# Side-chain recognition between a nanobody and SatD

The target is SatD from a Bacillota bacterium.

Target sequence: MKLFAVITGDVIDSKKHPEIMETLKDKLSQIQVSGLYTPFCVSRGDELQAVCDNLPLLPVIIRNLRYACLPLKIRIGVGIGSIDTPDPGANSWDMTGPSFVLARRALDSIKKSKNPETVLASDDLLFDRIFNAVYSLVDTIAGGWTMAQWEAIQTYDTQRTFVKAAGELKIAWQNVRKRCQAAKWDVIKKVEEDLAILLEEKFVNDKF

Starting nanobody, numbered sequentially along the chain: EVQLVESGGGLVQAGGSLRLSCVASGITDGIYSMAWYRQPPGNERDWVATIVFTFKFYADSVKGRFTVSRDNAKNTLYLQMNSLEPEDTATYYCWDIEEDIWGQGTLVTVSS

Predicted complex (target, then binder):
Amino acid sequence: MKLFAVITGDVIDSKKHPEIMETLKDKLSQIQVSGLYTPFCVSRGDELQAVCDNLPLLPVIIRNLRYACLPLKIRIGVGIGSIDTPDPGANSWDMTGPSFVLARRALDSIKKSKNPETVLASDDLLFDRIFNAVYSLVDTIAGGWTMAQWEAIQTYDTQRTFVKAAGELKIAWQNVRKRCQAAKWDVIKKVEEDLAILLEEKFVNDKF
Amino acid sequence: EVQLVESGGGLVQAGGSLRLSCVASGITDGIYSMAWYRQPPGNERDWVATIVFTFKFYADSVKGRFTVSRDNAKNTLYLQMNSLEPEDTATYYCWDIEEDIWGQGTLVTVSS
Repeated sequence: MKLFAVITGDVIDSKKHPEIMETLKDKLSQIQVSGLYTPFCVSRGDELQAVCDNLPLLPVIIRNLRYACLPLKIRIGVGIGSIDTPDPGANSWDMTGPSFVLARRALDSIKKSKNPETVLASDDLLFDRIFNAVYSLVDTIAGGWTMAQWEAIQTYDTQRTFVKAAGELKIAWQNVRKRCQAAKWDVIKKVEEDLAILLEEKFVNDKF
Repeated sequence: EVQLVESGGGLVQAGGSLRLSCVASGITDGIYSMAWYRQPPGNERDWVATIVFTFKFYADSVKGRFTVSRDNAKNTLYLQMNSLEPEDTATYYCWDIEEDIWGQGTLVTVSS
């Protein structure tokens, strides 16, 4: 049985920025991360959802979603489970299954939060508690990132070296490094790598 | 405190071009999430363009004619307006989205 991660989110204080909300579909179309089974699609103007089939990439997909949505802040609920009728590349809002129920439950648990939080739900409550304990810290650290830090992190992550990132950003490479260090990017990157291993071992390997 | 000052407005004939500037003061890390709005005489303020990082978004009425850009070395937001039409006549405002701060505006008048 193949397991999927359904990533569902909503925009915090969406009514405060109606003109920025109108750009949301364009913002989401700019997400180009491998591991998306379906693209991010908007429903009801302020809800977004995609399906991920490469579970180790889930932390990277979450971070890229948050970056694409800036300056909009989002709450994210993740559900790991099966999908009734998997259809790659389709609009996930037309799909159903346990993974979608779990994603909705996770998102509903934080629907009153004023902070950009991430919560995961699966059939393994112990894994959920561990993942969510880690992500509460990740979200706290990333919640403090300035726009300059976000830009440096995302460019460095794509370009793979400080020199290449600096060329794209038109700043000195030492400034890229300083921004990444101030953001604690090395810590977050290691956490994402370790979570990727845990997701692989729990949901990809354990299914046998 | 962040303050925004627009400049570059004026009178221009239809088909002409103008470049508006919005200089931000009180900024420590640069300008990253900014927008242009305009208010035609006797009308409501309309969205024109938004820039977030390198991503640029435009109202349908200005696509292909207007370009938003920024220079973080100068903490300055620009709006390059080409192929101006009389309907572009308005007071143009810049907005720092994160700080929720508006400039005082600069008047653009496009004569036929």

All structures and mutation effects come from computed predictions of the complex, not from measurement.

## S33A

For S33A, the model expects binding to rise. Serine and alanine at this CDR1 position both rest against target P71. A proline ring offers a hydroxyl no partner, so a plain methyl group is probably the better match. S33A enters the parent sequence, the best design so far, on which each new variant is built.

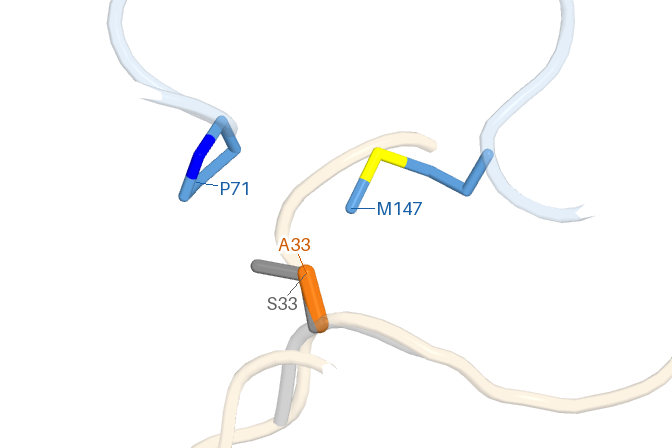
S33A beside target P71 and M147, with the old side chain in gray, the new one in orange and target residues in blue. The close-ups each come from a single predicted structure, whose polar contacts are dashed; some don't hold up in repeat predictions, and the text doesn't count them.

## V52W

The V52W variant is predicted to bind far more weakly than the parent sequence. In CDR2, valine touches target P71. Tryptophan also reaches target I20, T23, L24, K27 and L70, and hydrogen-bonds to the L70 backbone. Meanwhile, binder Y32 switches its hydrogen bond from target R179 to E151. The added contacts may therefore reflect crowding that shifts the interface. Valine stays.

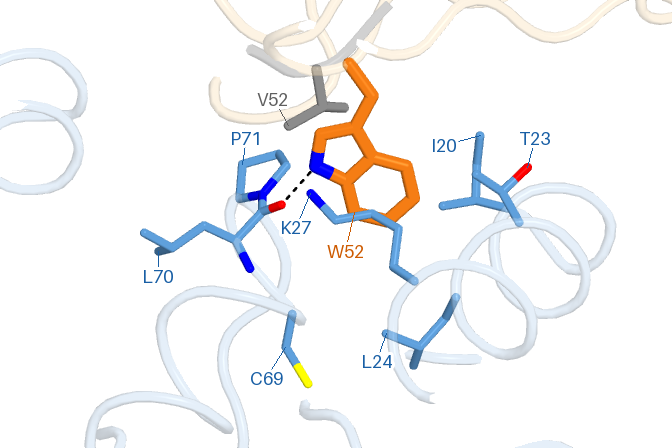
V52W among target I20, T23, L24, K27, C69, L70 and P71.

## Y32W and F55Y

Together, Y32W and F55Y are predicted to be detrimental to binding. In CDR1, W32 still lies against target M147, A148 and E151 but lacks tyrosine's hydrogen bond to R179. In CDR2, Y55 adds target K27 to the existing Q30 contact, and elsewhere binder D29 gains a hydrogen bond to target T146. Neither mutation can be blamed separately, and both are dropped.

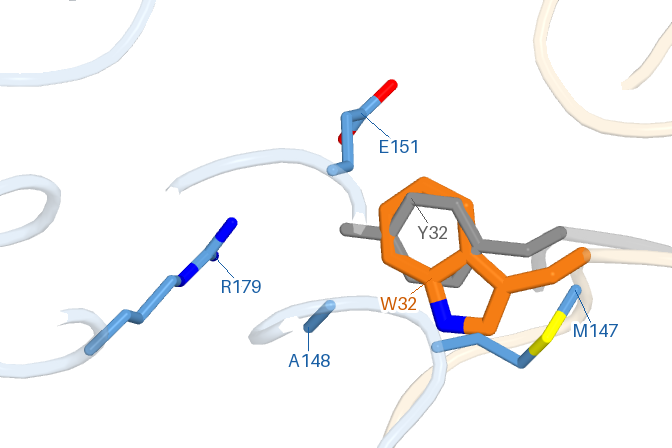
Y32W with target M147, A148, E151 and R179.

## Y32M

With Y32M, the model expects binding to strengthen. Methionine keeps the contacts with target M147 and A148 while giving up E151 and the hydrogen bond to R179, so that bond appears dispensable. Binder A33 now reaches target M147, and binder D29 meets target R179. A flexible, nonpolar chain may fit this patch more easily than an aromatic ring. Y32M is carried forward.

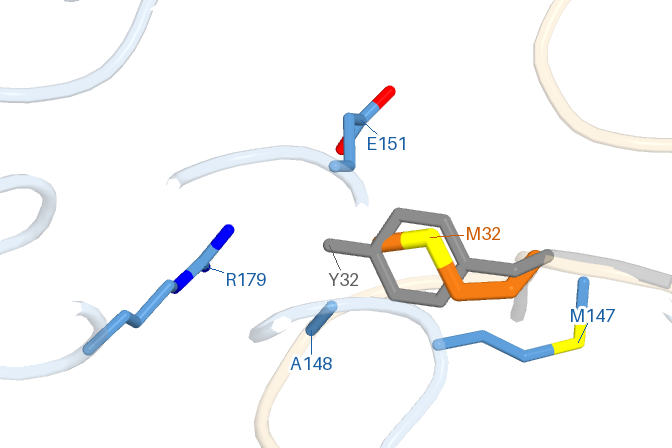
Y32M with target M147, A148, E151 and R179.

## T54S, F55K and E99R

The variant combining T54S, F55K and E99R has stronger predicted binding than the parent sequence. Positions 54 in CDR2 and 99 in CDR3 make no lasting target contact before or after. K55 only grazes target Q30, where phenylalanine was packed, and binder D29 trades its salt bridge with target R179 for a hydrogen bond to T146. Added positive charge may suit acidic target residues such as D26, but the individual contributions are unresolved. All three mutations are kept.

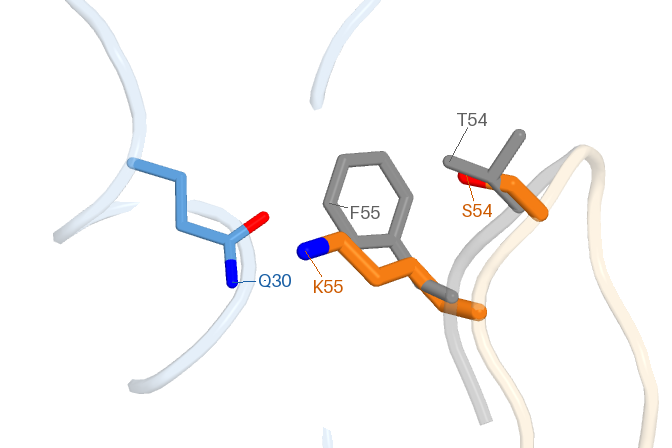
F55K and T54S with target Q30.

## I31L

I31L is predicted to be neutral for binding. Neither isomer makes a persistent target contact from this CDR1 position, consistent with the unchanged outcome. The parent sequence stays as it is.

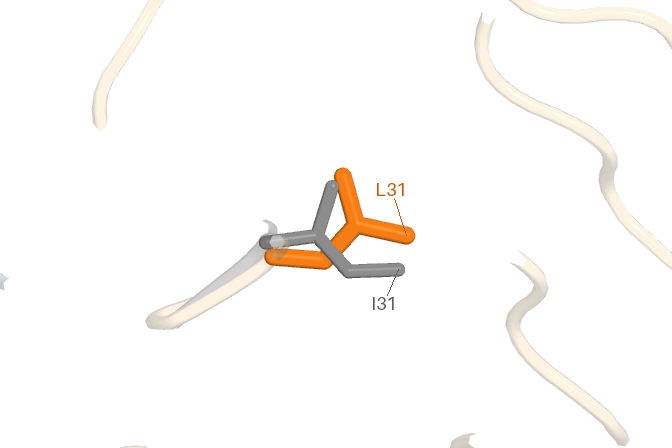
I31L, with no target residue near enough to be drawn.

## T28I and I31L

For T28I paired with I31L, the model expects binding to rise. Both CDR1 positions lack steady contact with SatD before and after, so contacts do not explain the gain. Because I31L alone is neutral, the benefit presumably comes from T28I or from the combination. Both join the parent sequence.

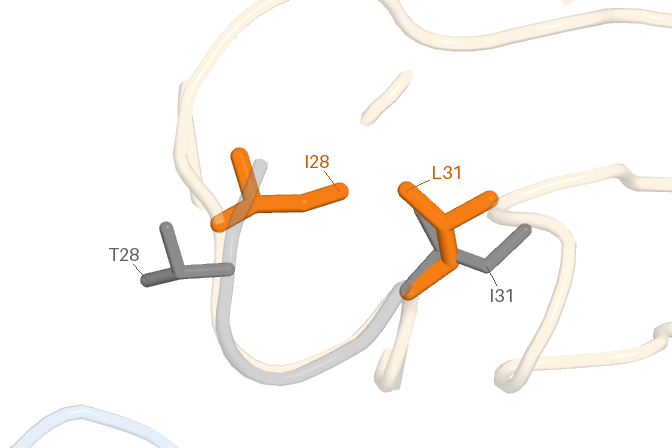
T28I and I31L, with no target residue near enough to be drawn.

## F57L

Modelled binding of the F57L variant is stronger than that of the parent sequence. Leucine preserves this CDR2 position's contact with target T23, and the differences appear elsewhere. Binder D29 gains a backbone hydrogen bond to target R179, and binder W95 meets target K16. Binder Y37 loses its hydrogen bond to target E19, and binder I97 leaves target I20. The smaller side chain may let the nanobody settle differently. F57L is retained.

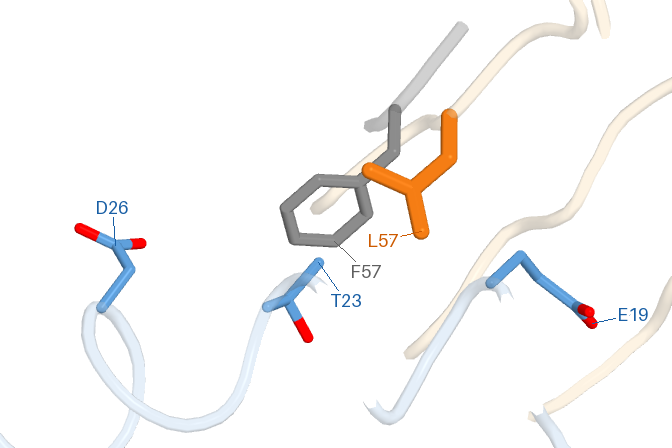
F57L with target E19, T23 and D26.

## M32L, F53E and L57R

Applied together, M32L, F53E and L57R are predicted to be highly detrimental. L32 keeps methionine's partners. R57 remains on target T23 and adds a salt bridge to E22 and a hydrogen bond to the E19 backbone, while binder K55 loses a salt bridge with target D26.

In CDR2, F53 lies against target Y67, L70, M147 and E151. Glutamate exchanges that packing for a hydrogen bond to Y67 and brings a negative charge close to E151. Lost nonpolar contact and repulsion are plausible causes, although the variant does not isolate them. None of the three is kept.

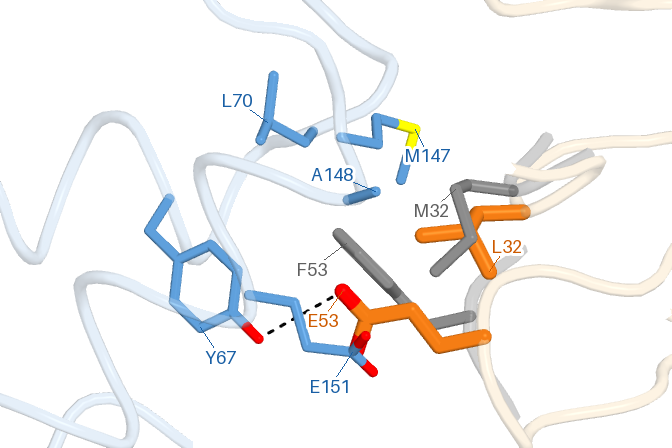
F53E and M32L with target Y67, L70, M147, A148 and E151.

## E98D

For E98D, the model expects binding to fall. In CDR3, glutamate rests on target M147 and hydrogen-bonds to its backbone. Aspartate, one methylene shorter, keeps the packing but replaces the hydrogen bond with a salt bridge to target K73. Binder D29 also loses its backbone bond to target R179. Since the charge is unchanged, reach seems to matter here, and E98 remains.

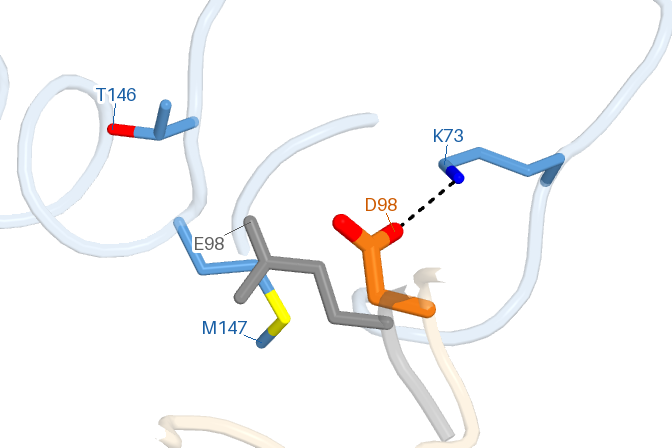
E98D with target K73, T146 and M147.

## D29Y and L57I

The variant carrying D29Y and L57I is computed to bind more weakly than the parent sequence. In CDR1, D29 sits against target T146 and A148, hydrogen-bonds to T146 and makes a backbone hydrogen bond with R179. Tyrosine merely brushes A148 and R179. I57 keeps target T23 and adds E19. The lost bonds suggest a cost at position 29, though this pair cannot establish it. Both mutations are discarded.

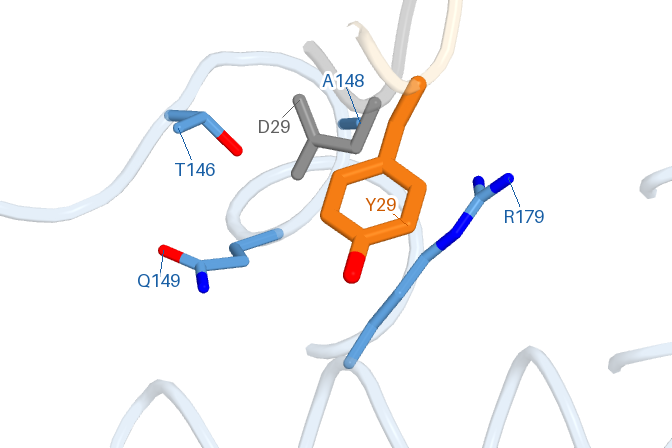
D29Y with target T146, A148, Q149 and R179.

## D29W and T50F

D29W with T50F is predicted to impair binding. W29 loses aspartate's hydrogen bonds and only skims target A148. In CDR2, F50 lies against target E19 and I20 but cannot reproduce threonine's hydrogen bond to E19. The salt bridge from binder K55 to target D26 also disappears. Both mutations replace a small polar group with a large ring, and either could be costly. Neither is adopted.

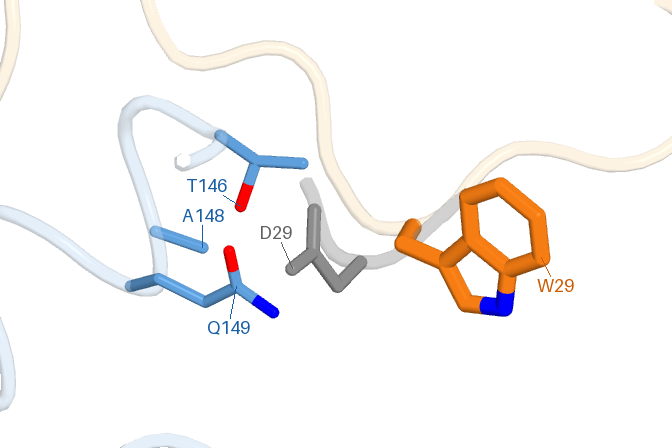
D29W with target T146, A148 and Q149.

## D100N

With D100N, the model expects binding to hold. Removing this CDR3 charge breaks a salt bridge with target K16. Binder W95 also leaves K16, and binder K55 loses its bridge to target D26. These ion pairs may contribute little overall, as is common where water competes for the charges. With no gain, D100 stays.

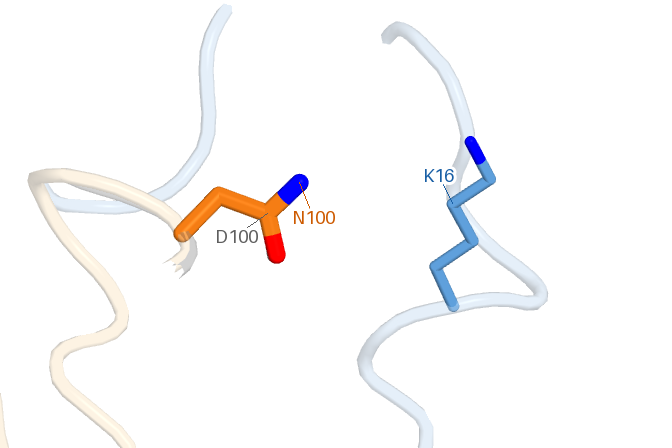
D100N with target K16.

## D29Y

On its own, D29Y gives weaker predicted binding than the parent sequence. Tyrosine makes only glancing contact with target T146, A148 and R179, and aspartate's hydrogen bonds are again absent. The mutation is thus unfavorable even without L57I, which supports the inference that this site prefers a short hydrogen-bond acceptor. D29 is retained.

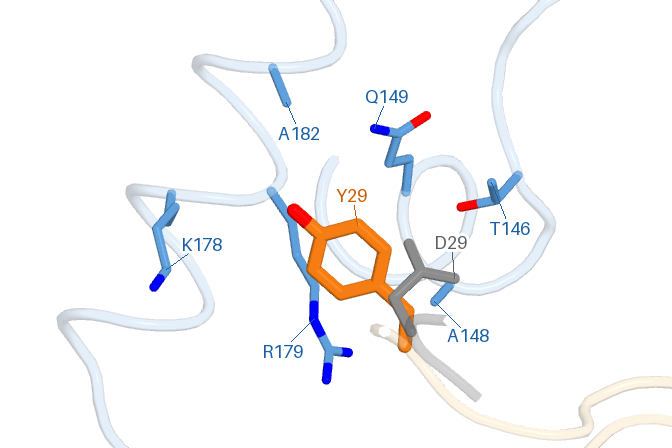
D29Y with target T146, A148, Q149, K178, R179 and A182.

## F53I and E98I

The combination of F53I and E98I is predicted to be severely detrimental. The model cannot place this nanobody reliably, so its new contacts are unknown. In the parent sequence, both positions touch target M147. Removing an aromatic ring and a hydrogen-bond acceptor together may undermine that region, but their shares cannot be separated. The variant is set aside.

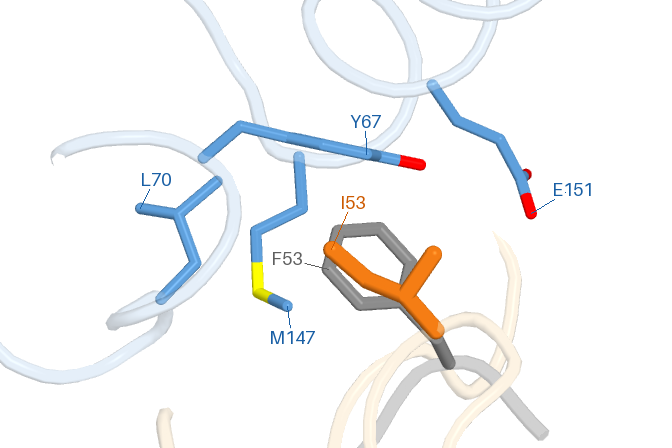
F53I with target Y67, L70, M147 and E151.

## V52I

For V52I, the model expects binding to stay about level. Isoleucine keeps target P71 and adds I20. Binder I97 also returns to target I20, and binder Y37 regains its hydrogen bond to target E19, without net benefit. Position 52 apparently has room for one more carbon, though not for tryptophan's bulk. Valine stays.

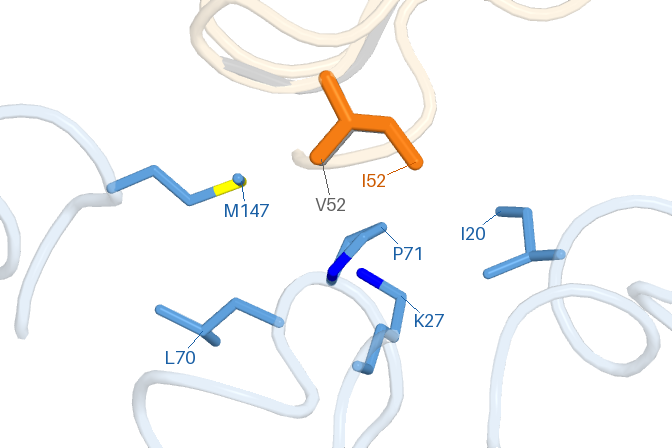
V52I with target I20, K27, L70, P71 and M147.

## The final design

The best design carries T28I, I31L, Y32M, S33A, T54S, F55K, F57L and E99R. Its interface is modelled with confidence, and its predicted binding is far better than that of the starting nanobody.

Final sequence: EVQLVESGGGLVQAGGSLRLSCVASGIIDGLMAMAWYRQPPGNERDWVATIVFSKKLYADSVKGRFTVSRDNAKNTLYLQMNSLEPEDTATYYCWDIERDIWGQGTLVTVSS

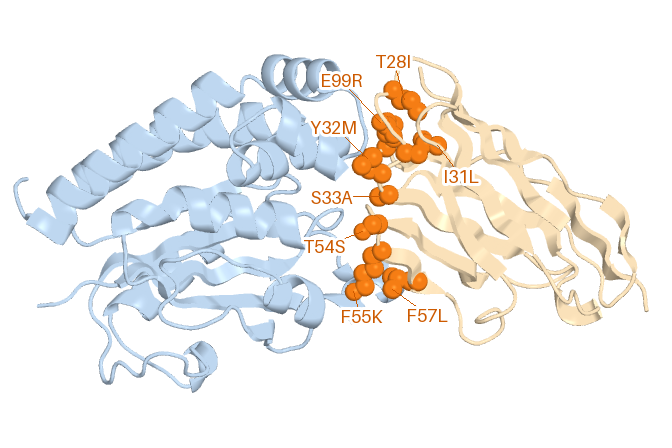
The final complex, with SatD in pale blue, the nanobody in pale orange and side chains that differ from the start as orange spheres.

## What SatD wants from a binder

The predictions favor nonpolar side chains of suitable size around target P71 and M147: methionine at binder position 32, alanine at 33, and valine or isoleucine at 52, alongside I97. Binder F53 spans target Y67, L70, M147 and E151 and appears worth preserving, although it is only ever replaced together with other residues. Against target T23, leucine is preferred to phenylalanine at binder position 57.

The favored polar contacts seem to depend on reach, with the short binder D29 bonding to target T146 and the longer binder E98 to the backbone of target M147. Binder T50 adds a hydrogen bond to target E19, while the salt bridges of binder K55 and D100 appear less important.

The predictions argue against tryptophan at 52, large aromatics at 29, a shortened acid at 98 and, less certainly, a negative charge at 53. They favor preserving the fit of the nonpolar patch and its neighboring hydrogen bonds over simply adding contacts.